Side-chain replacements in a minibinder against a SET domain-containing protein

The target was a SET domain-containing protein from a Gemmatimonadota bacterium.

Target sequence: MFLIPTYVGPSAIHGYGVFTAVPIAANTVIWQFVEGVDLRLSEGDLLAVPPQIRAPLRSYCYREESGAYVLCGDNAKFMNHSVRPSCDDDGVATVVPRDLPVGAELTCDYRAFDYDTINGRGEWFTATAAR

Starting minibinder sequence: QPPPLSRRELERKAQALIELYERGDNEAFYRLIARAVQDGEYELAVEVYDYLARRYPDDIAFAAFKDVIRRRQQQ

Predicted starting complex, target first:
Amino acid sequence: MFLIPTYVGPSAIHGYGVFTAVPIAANTVIWQFVEGVDLRLSEGDLLAVPPQIRAPLRSYCYREESGAYVLCGDNAKFMNHSVRPSCDDDGVATVVPRDLPVGAELTCDYRAFDYDTINGRGEWFTATAAR
Amino acid sequence: QPPPLSRRELERKAQALIELYERGDNEAFYRLIARAVQDGEYELAVEVYDYLARRYPDDIAFAAFKDVIRRRQQQ
Repeated sequence: MFLIPTYVGPSAIHGYGVFTAVPIAANTVIWQFVEGVDLRLSEGDLLAVPPQIRAPLRSYCYREESGAYVLCGDNAKFMNHSVRPSCDDDGVATVVPRDLPVGAELTCDYRAFDYDTINGRGEWFTATAAR
Repeated sequence: QPPPLSRRELERKAQALIELYERGDNEAFYRLIARAVQDGEYELAVEVYDYLARRYPDDIAFAAFKDVIRRRQQQ
């Protein structure tokens, strides 16, 4: 769950991205996993959703080392990848390491937390890989 | 553990949460729905997400959350 106000808009990186609606001070935690907004999904949980949305839904998830799929329920699922990210992420929390102005794009390096990306299975990654 | 809500109380609470989302108060919506799930109010959460999945089909997460939370209610 984002802990600060955000909005979705056109991105210079890829399609649409997530932007801060407020200035952010350095060392601010801006995202944290919150049960009920964010869910850890098993393979059985994915099979419980309608088949028509199953593949698109997986494309919004990142993969934990446990094999669980993590779905962010808010704007965090639209956050773009960058090799020079504005945010530091470990899959548990997202921290802004330097001051960001209002309207800055919030980006993360998927290699820091997404287990499929770490292991070279980044099929979830390909849509945003053009960064 | 909170007692189960009456059907009328459930519908009123669900409508209040839905109104938060529809007027754009997304931070308040997400904080309250998260609290409901964490407190085990799964029937309330399912009611809200079922409505939102039908109303806003472009956000496929609502249908997924409804189905996953309902499965947890059965545990």

Every structure and outcome described here reflects a computed view of the interface, and none was measured in a laboratory.

Round 1 made the replacement I60V in binder helix 4, where the isoleucine lay against target I53, P56, L57 and Y60. The predicted effect was neutral for binding, and the starting design remained the parent sequence. Valine reached the same residues, which suggests that this hydrophobic patch did not need the extra carbon.

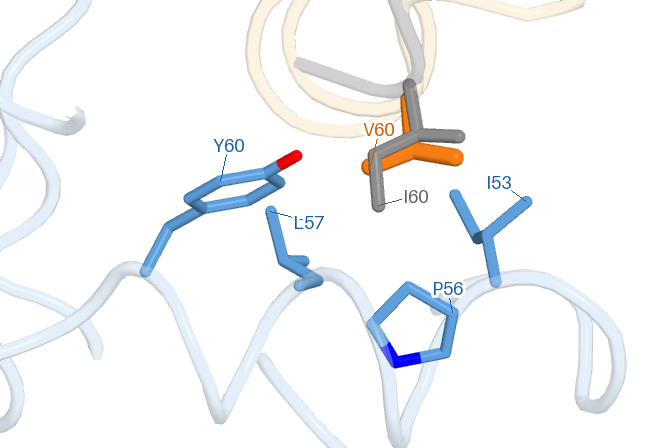
I60V beside target I53, P56, L57 and Y60, with the old side chain gray, the new one orange and target residues blue. In every panel, a dashed line is a polar contact in that particular model; a bond that most other predictions lack is treated as absent in the text.

Round 2 introduced Y30N in helix 2. The tyrosine had rested on target V37, G73 and D74 and hydrogen-bonded to the G73 backbone. The prediction made Y30N a winner by a wide margin, and it entered the parent sequence. Asparagine touched target M1 and V37 and gave up the hydrogen bond. Removing the bulky ring may have let the binder settle more comfortably, although the contacts alone do not explain so large a gain.

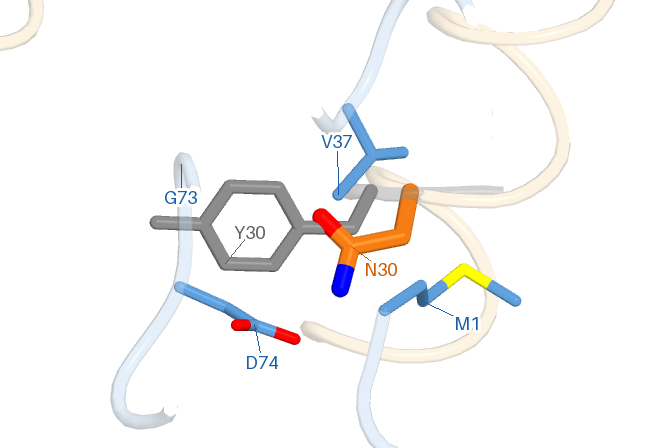
Y30N with target M1, V37, G73 and D74.

Round 3 tested A34F, at a helix 2 alanine that only grazed the target loop from V34 to V37. Against the parent sequence, the computed binding outcome was a large loss. The variant could not be placed reliably on the target. Most likely, the helix passed too close to the loop to leave room for a phenyl ring.

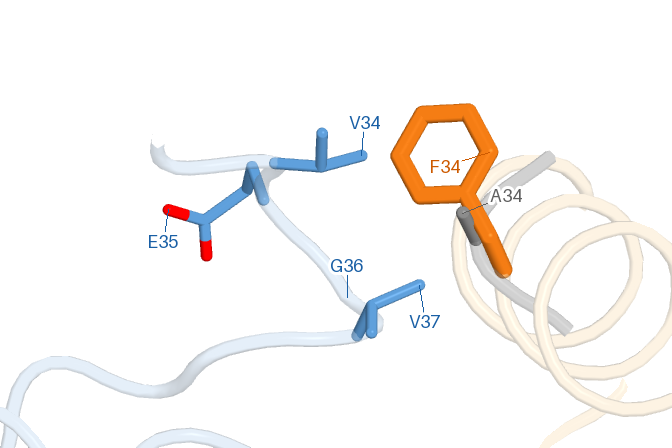
A34F beside target V34, E35, G36 and V37.

Round 4 combined N30D+D59E. Binder N30 had touched target M1 and V37, while D59, in a binder loop, only brushed target K77. The call on predicted binding was strongly unfavorable. D30 kept the contact with target V37 but lost M1 and brought a negative charge near target D74. E59 remained at the fringe of target K77, and binder I69 parted from target L39. Repulsion between carboxylates is a plausible cause, but neither replacement was tested alone.

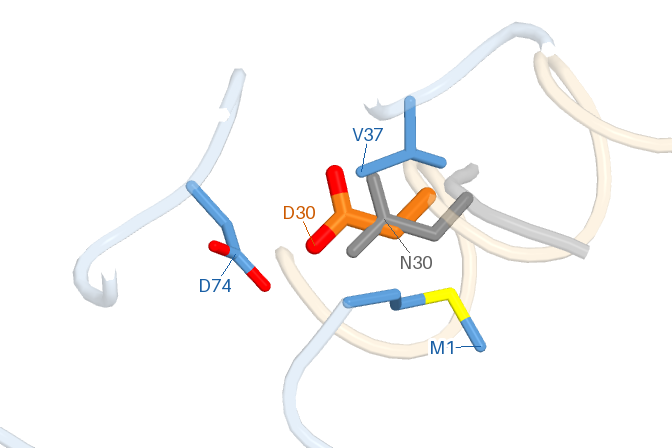
N30D with target M1, V37 and D74.

Round 5 made R72E in helix 4, where arginine formed a salt bridge with target E35 and a hydrogen bond to the target R40 backbone. The modelled effect was highly unfavorable for binding, and no dependable bound arrangement emerged. Glutamate presumably turned an attraction to E35 into a repulsion, and its side chain could not donate the hydrogen bond.

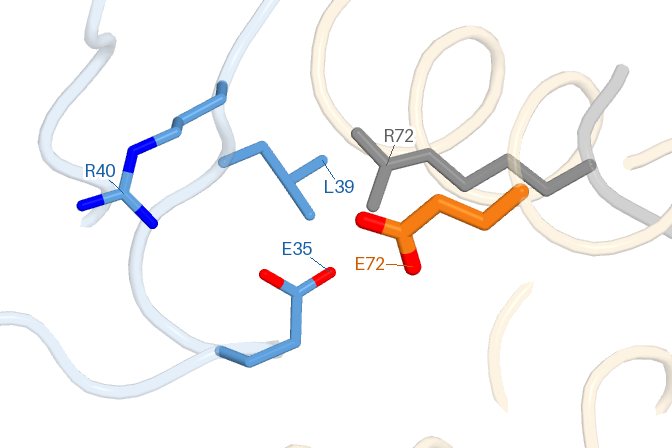
R72E, laid onto the pose of the parent sequence, with target E35, L39 and R40.

Round 6 tested F65I in helix 4. The phenyl ring had lain across target V37, D38, L39, L71 and G73. F65I came out a heavy loser for predicted binding. Isoleucine reached only target L39. Binder Q38 also lost its hydrogen bond to the target E35 backbone, and binder V68 left target L41 and D45. The shorter, branched side chain apparently fitted this surface poorly and disturbed the seating of its neighbors.

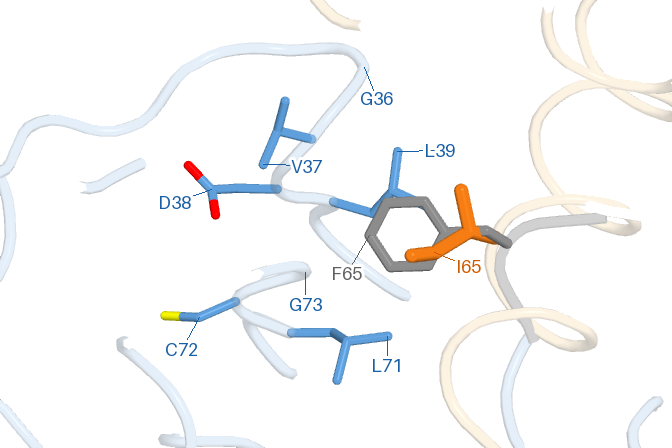
F65I among target V37, D38, L39, L71 and G73.

Round 7 replaced the same ring, with the same partners, through F65N. The expected binding outcome was a wash, so the parent sequence kept F65. Asparagine touched target L39 and hydrogen-bonded to the target V37 backbone. Binder E27 and A61 gained contacts with target P5 and G73, respectively, while N30 lost target M1 and V68 lost target L41 and D45. A compact, neutral amide bonded to the backbone may have made up for lost packing in a way that isoleucine could not.

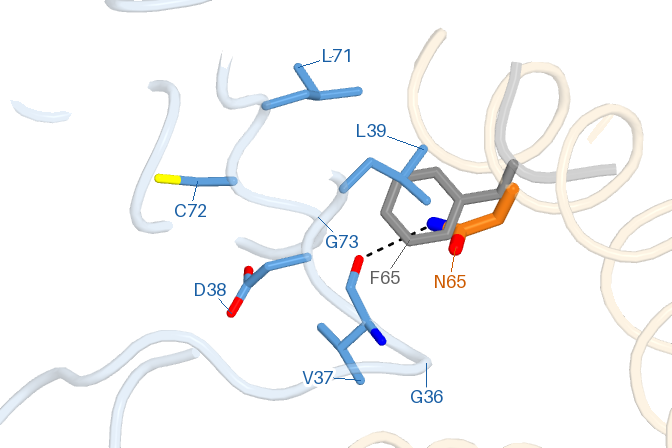
F65N among target V37, D38, L39, L71 and G73.

Round 8 paired N26Q+A61M. N26, in helix 2, had no lasting contact with the target, and A61, in helix 4, touched target K77. The call on computed binding was favorable, and both replacements joined the parent sequence. Q26 stayed out of contact, whereas M61 reached target L71 as well as K77. Binder R71 added packing against target D45, although Y49 lost its hydrogen bond to the target G36 backbone and F65 lost target D38. Methionine's longer hydrophobic reach is the likelier explanation, but the two replacements were never separated.

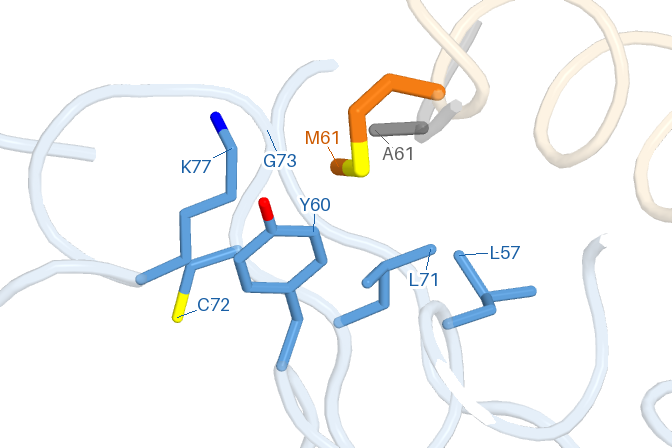
A61M with target L57, Y60, L71 and K77.

Round 9 tried Q15A+M61F. Q15, in helix 1, had no regular target partner, and M61 lay against target L71 and K77. The predicted effect was neutral for binding, and neither replacement was kept. F61 retained those contacts and added target L57 and Y60, but binder I60 lost these same residues. The ring seemed to take over surface that its neighbor had already covered.

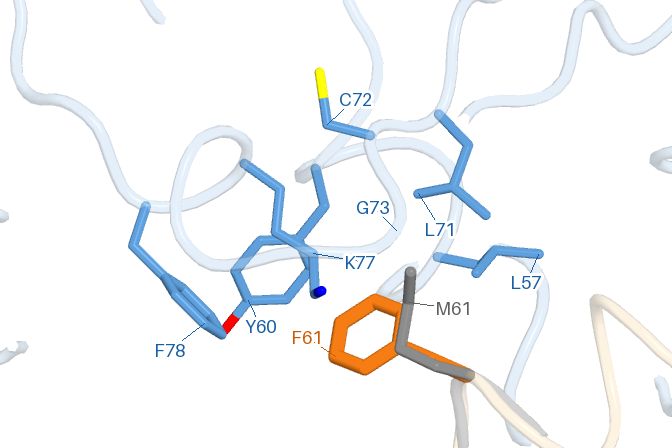
M61F, from Q15A+M61F, with target L57, Y60, L71 and K77.

Round 10 tested L32D+M61F, changing a helix 2 leucine without persistent target contacts and the methionine beside target L71 and K77. The prediction made the pair neutral for binding, leaving the parent sequence unchanged. D32 found no partner, and F61 again took target L57 and Y60 from binder I60. The new charge was probably tolerated because it lay outside the contact surface.

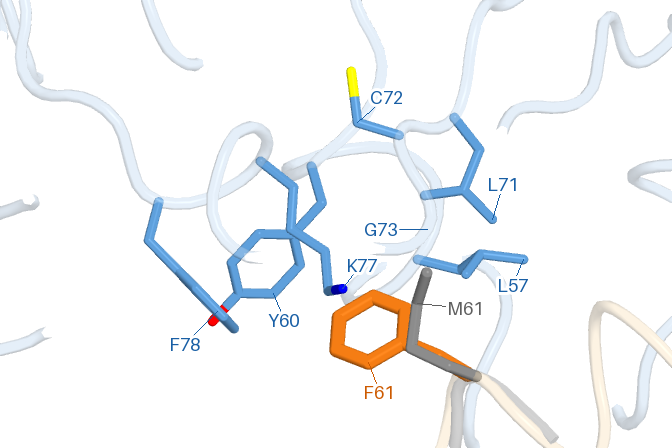
M61F, from L32D+M61F, with target L57, Y60, L71 and K77.

Round 11 combined M61L+F65R. M61 had touched target L71 and K77, and F65 had covered target V37, L39, L71 and G73. The modelled binding outcome was a large loss. Leucine kept methionine's partners, while arginine lay against target L39 and G73 and hydrogen-bonded to the target backbone at V37 and G73. Some contacts appeared elsewhere, including the bond from binder Y49 to target G36, but Q38 lost its hold on target E35 and I60 left target Y60. Placing a long, charged side chain on a largely nonpolar surface may have cost more than its hydrogen bonds repaid, though M61L could have contributed.

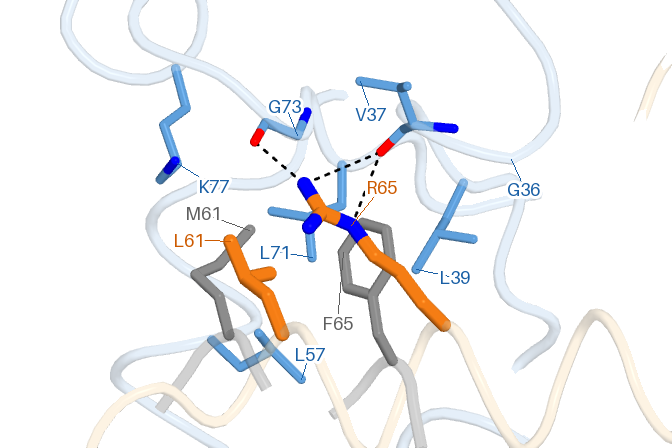
M61L+F65R with target V37, L39, L71, G73 and K77.

Round 12 made M61F alone, again replacing the methionine that met target L71 and K77. The call on predicted binding was neutral, and methionine stayed. The ring touched target L57, Y60, L71 and K77, while binder I60 lost target Y60. This supported the inference that extra bulk here mostly redistributed the packing.

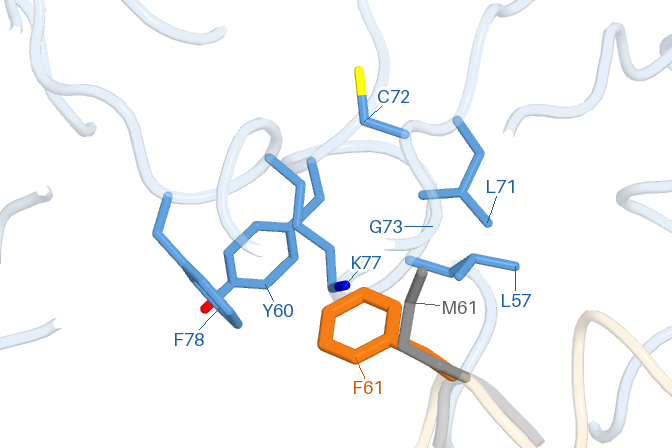
M61F with target L57, Y60, L71 and K77.

Round 13 tested M61F+R71Y. M61 had adjoined target L71 and K77, while R71, farther along helix 4, leaned on target D45 and A48 and formed a salt bridge with D45. The computed effect was unfavorable for binding. Tyrosine lay against target G44, D45 and A48 without the ion pair, F61 again added target L57 and Y60, and binder R72 gained a salt bridge to D45. Since M61F alone had been neutral, the loss pointed to R71Y and probably to the missing positive charge.

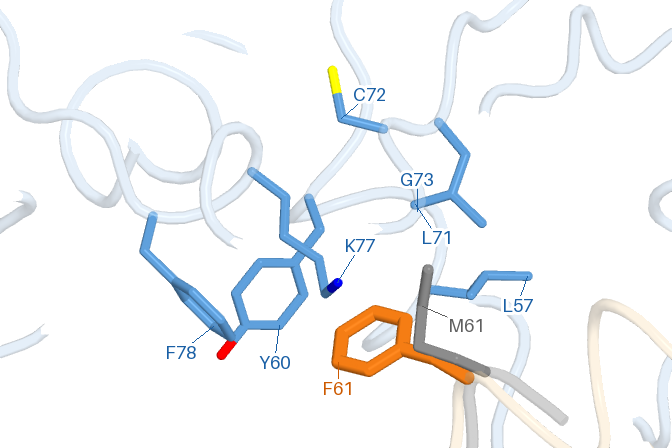
M61F, from M61F+R71Y, with target L57, Y60, L71 and K77.

Round 14 paired R35E+V68I. Binder R35, in helix 2, made no sustained target contact, and V68, in helix 4, sat against target L39, L41 and D45. The pair came out neutral for predicted binding and was not carried forward. The new glutamate had no target partner, while isoleucine extended to target V49. Binder M61 gained target Y60 and R72 formed a salt bridge with target D45, but R71 lost target A48. These small shifts may have roughly balanced.

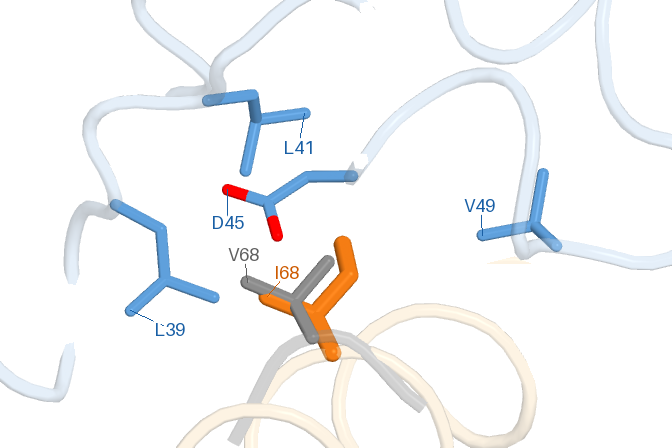
V68I with target L39, L41, D45 and V49.

Round 15 made I60L+D67G in helix 4. I60 had covered target I53, P56, L57 and Y60, and D67 only skimmed target A48, V49 and P50. Relative to the parent sequence, the expected binding outcome was a large loss. Leucine held only target I53 and P56, and glycine had no stable contact. Among other shifts, binder Y49 regained its bond to target G36 and Q38 stopped packing against target E35. Leucine's branching may have suited the patch less well than that of isoleucine or valine, and glycine may have loosened the helix, but their shares could not be separated.

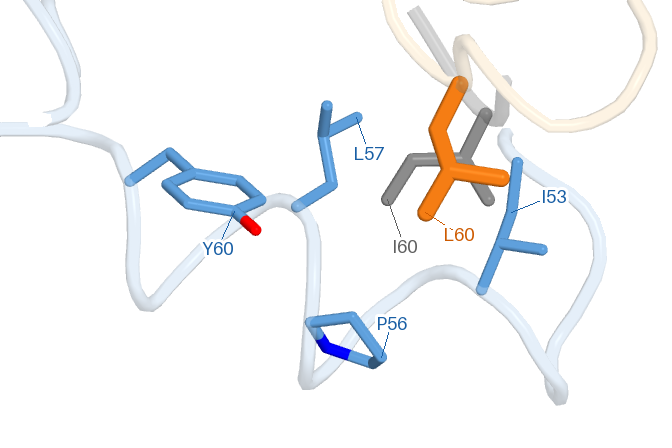
I60L with target I53, P56, L57 and Y60.

Round 16 combined D67Q+R72K. D67 had lain at the edge of target A48, V49 and P50, and R72 had formed a salt bridge with target E35. The call on modelled binding was strongly unfavorable. Glutamine hydrogen-bonded to target D45 and touched D45 and A48, and lysine preserved the salt bridge. Binder M61 gained target G73, but F65 lost target L71 and R71 lost target A48. The contacts do not readily explain a loss this large. Glutamine may have crowded R71, or lysine may have lacked the reach and geometry of arginine.

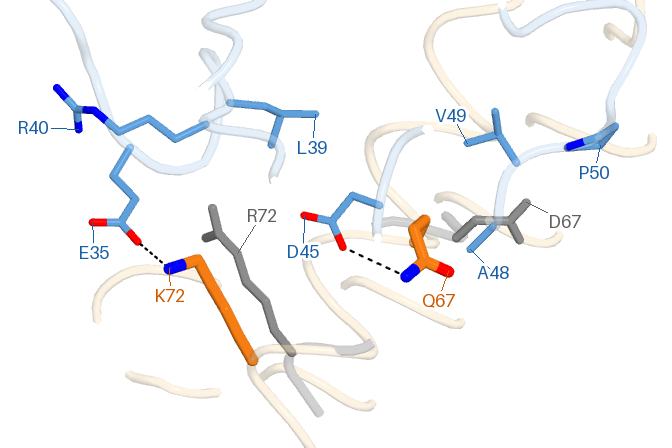
D67Q+R72K with target E35, R40, D45, A48, V49 and P50.

The best design overall was the parent sequence established in round 8, carrying N26Q+Y30N+A61M. It was predicted to bind far better than the starting design, and its interface was modelled with confidence.

Final sequence: QPPPLSRRELERKAQALIELYERGDQEAFNRLIARAVQDGEYELAVEVYDYLARRYPDDIMFAAFKDVIRRRQQQ

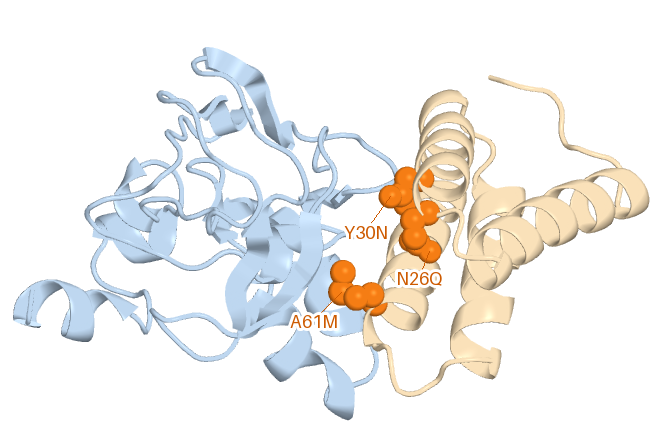
The whole final complex, with the target pale blue, the binder pale orange and the side chains changed by N26Q+Y30N+A61M as orange spheres.

The predictions favored a binder whose helix 4 laid a hydrophobic face, made of I60, M61, A64, F65 and V68, across the target surface around L39, L41, I53, L57, Y60 and L71. Binder position 60 accepted isoleucine or valine, and position 68 appeared to accept either as well. Methionine at 61 belonged to an improving pair, and phenylalanine there added nothing. Position 65 worked with a packed phenyl ring or a backbone-bonded asparagine. Arginines at 71 and 72 were favored opposite target D45 and E35. On helix 2, the preference was for compact, uncharged asparagine at 30 and small alanine at 34, with binder V37 and Q38 meeting the target loop at G36 and E35.

The predictions argued against aromatic bulk at binder positions 30 and 34, isoleucine at 65, tyrosine at 71 and a negative charge at 72. Aspartate at 30, leucine at 60, arginine at 65, glycine or glutamine at 67 and lysine at 72 also warranted caution, although each was seen only as part of an unfavorable pair.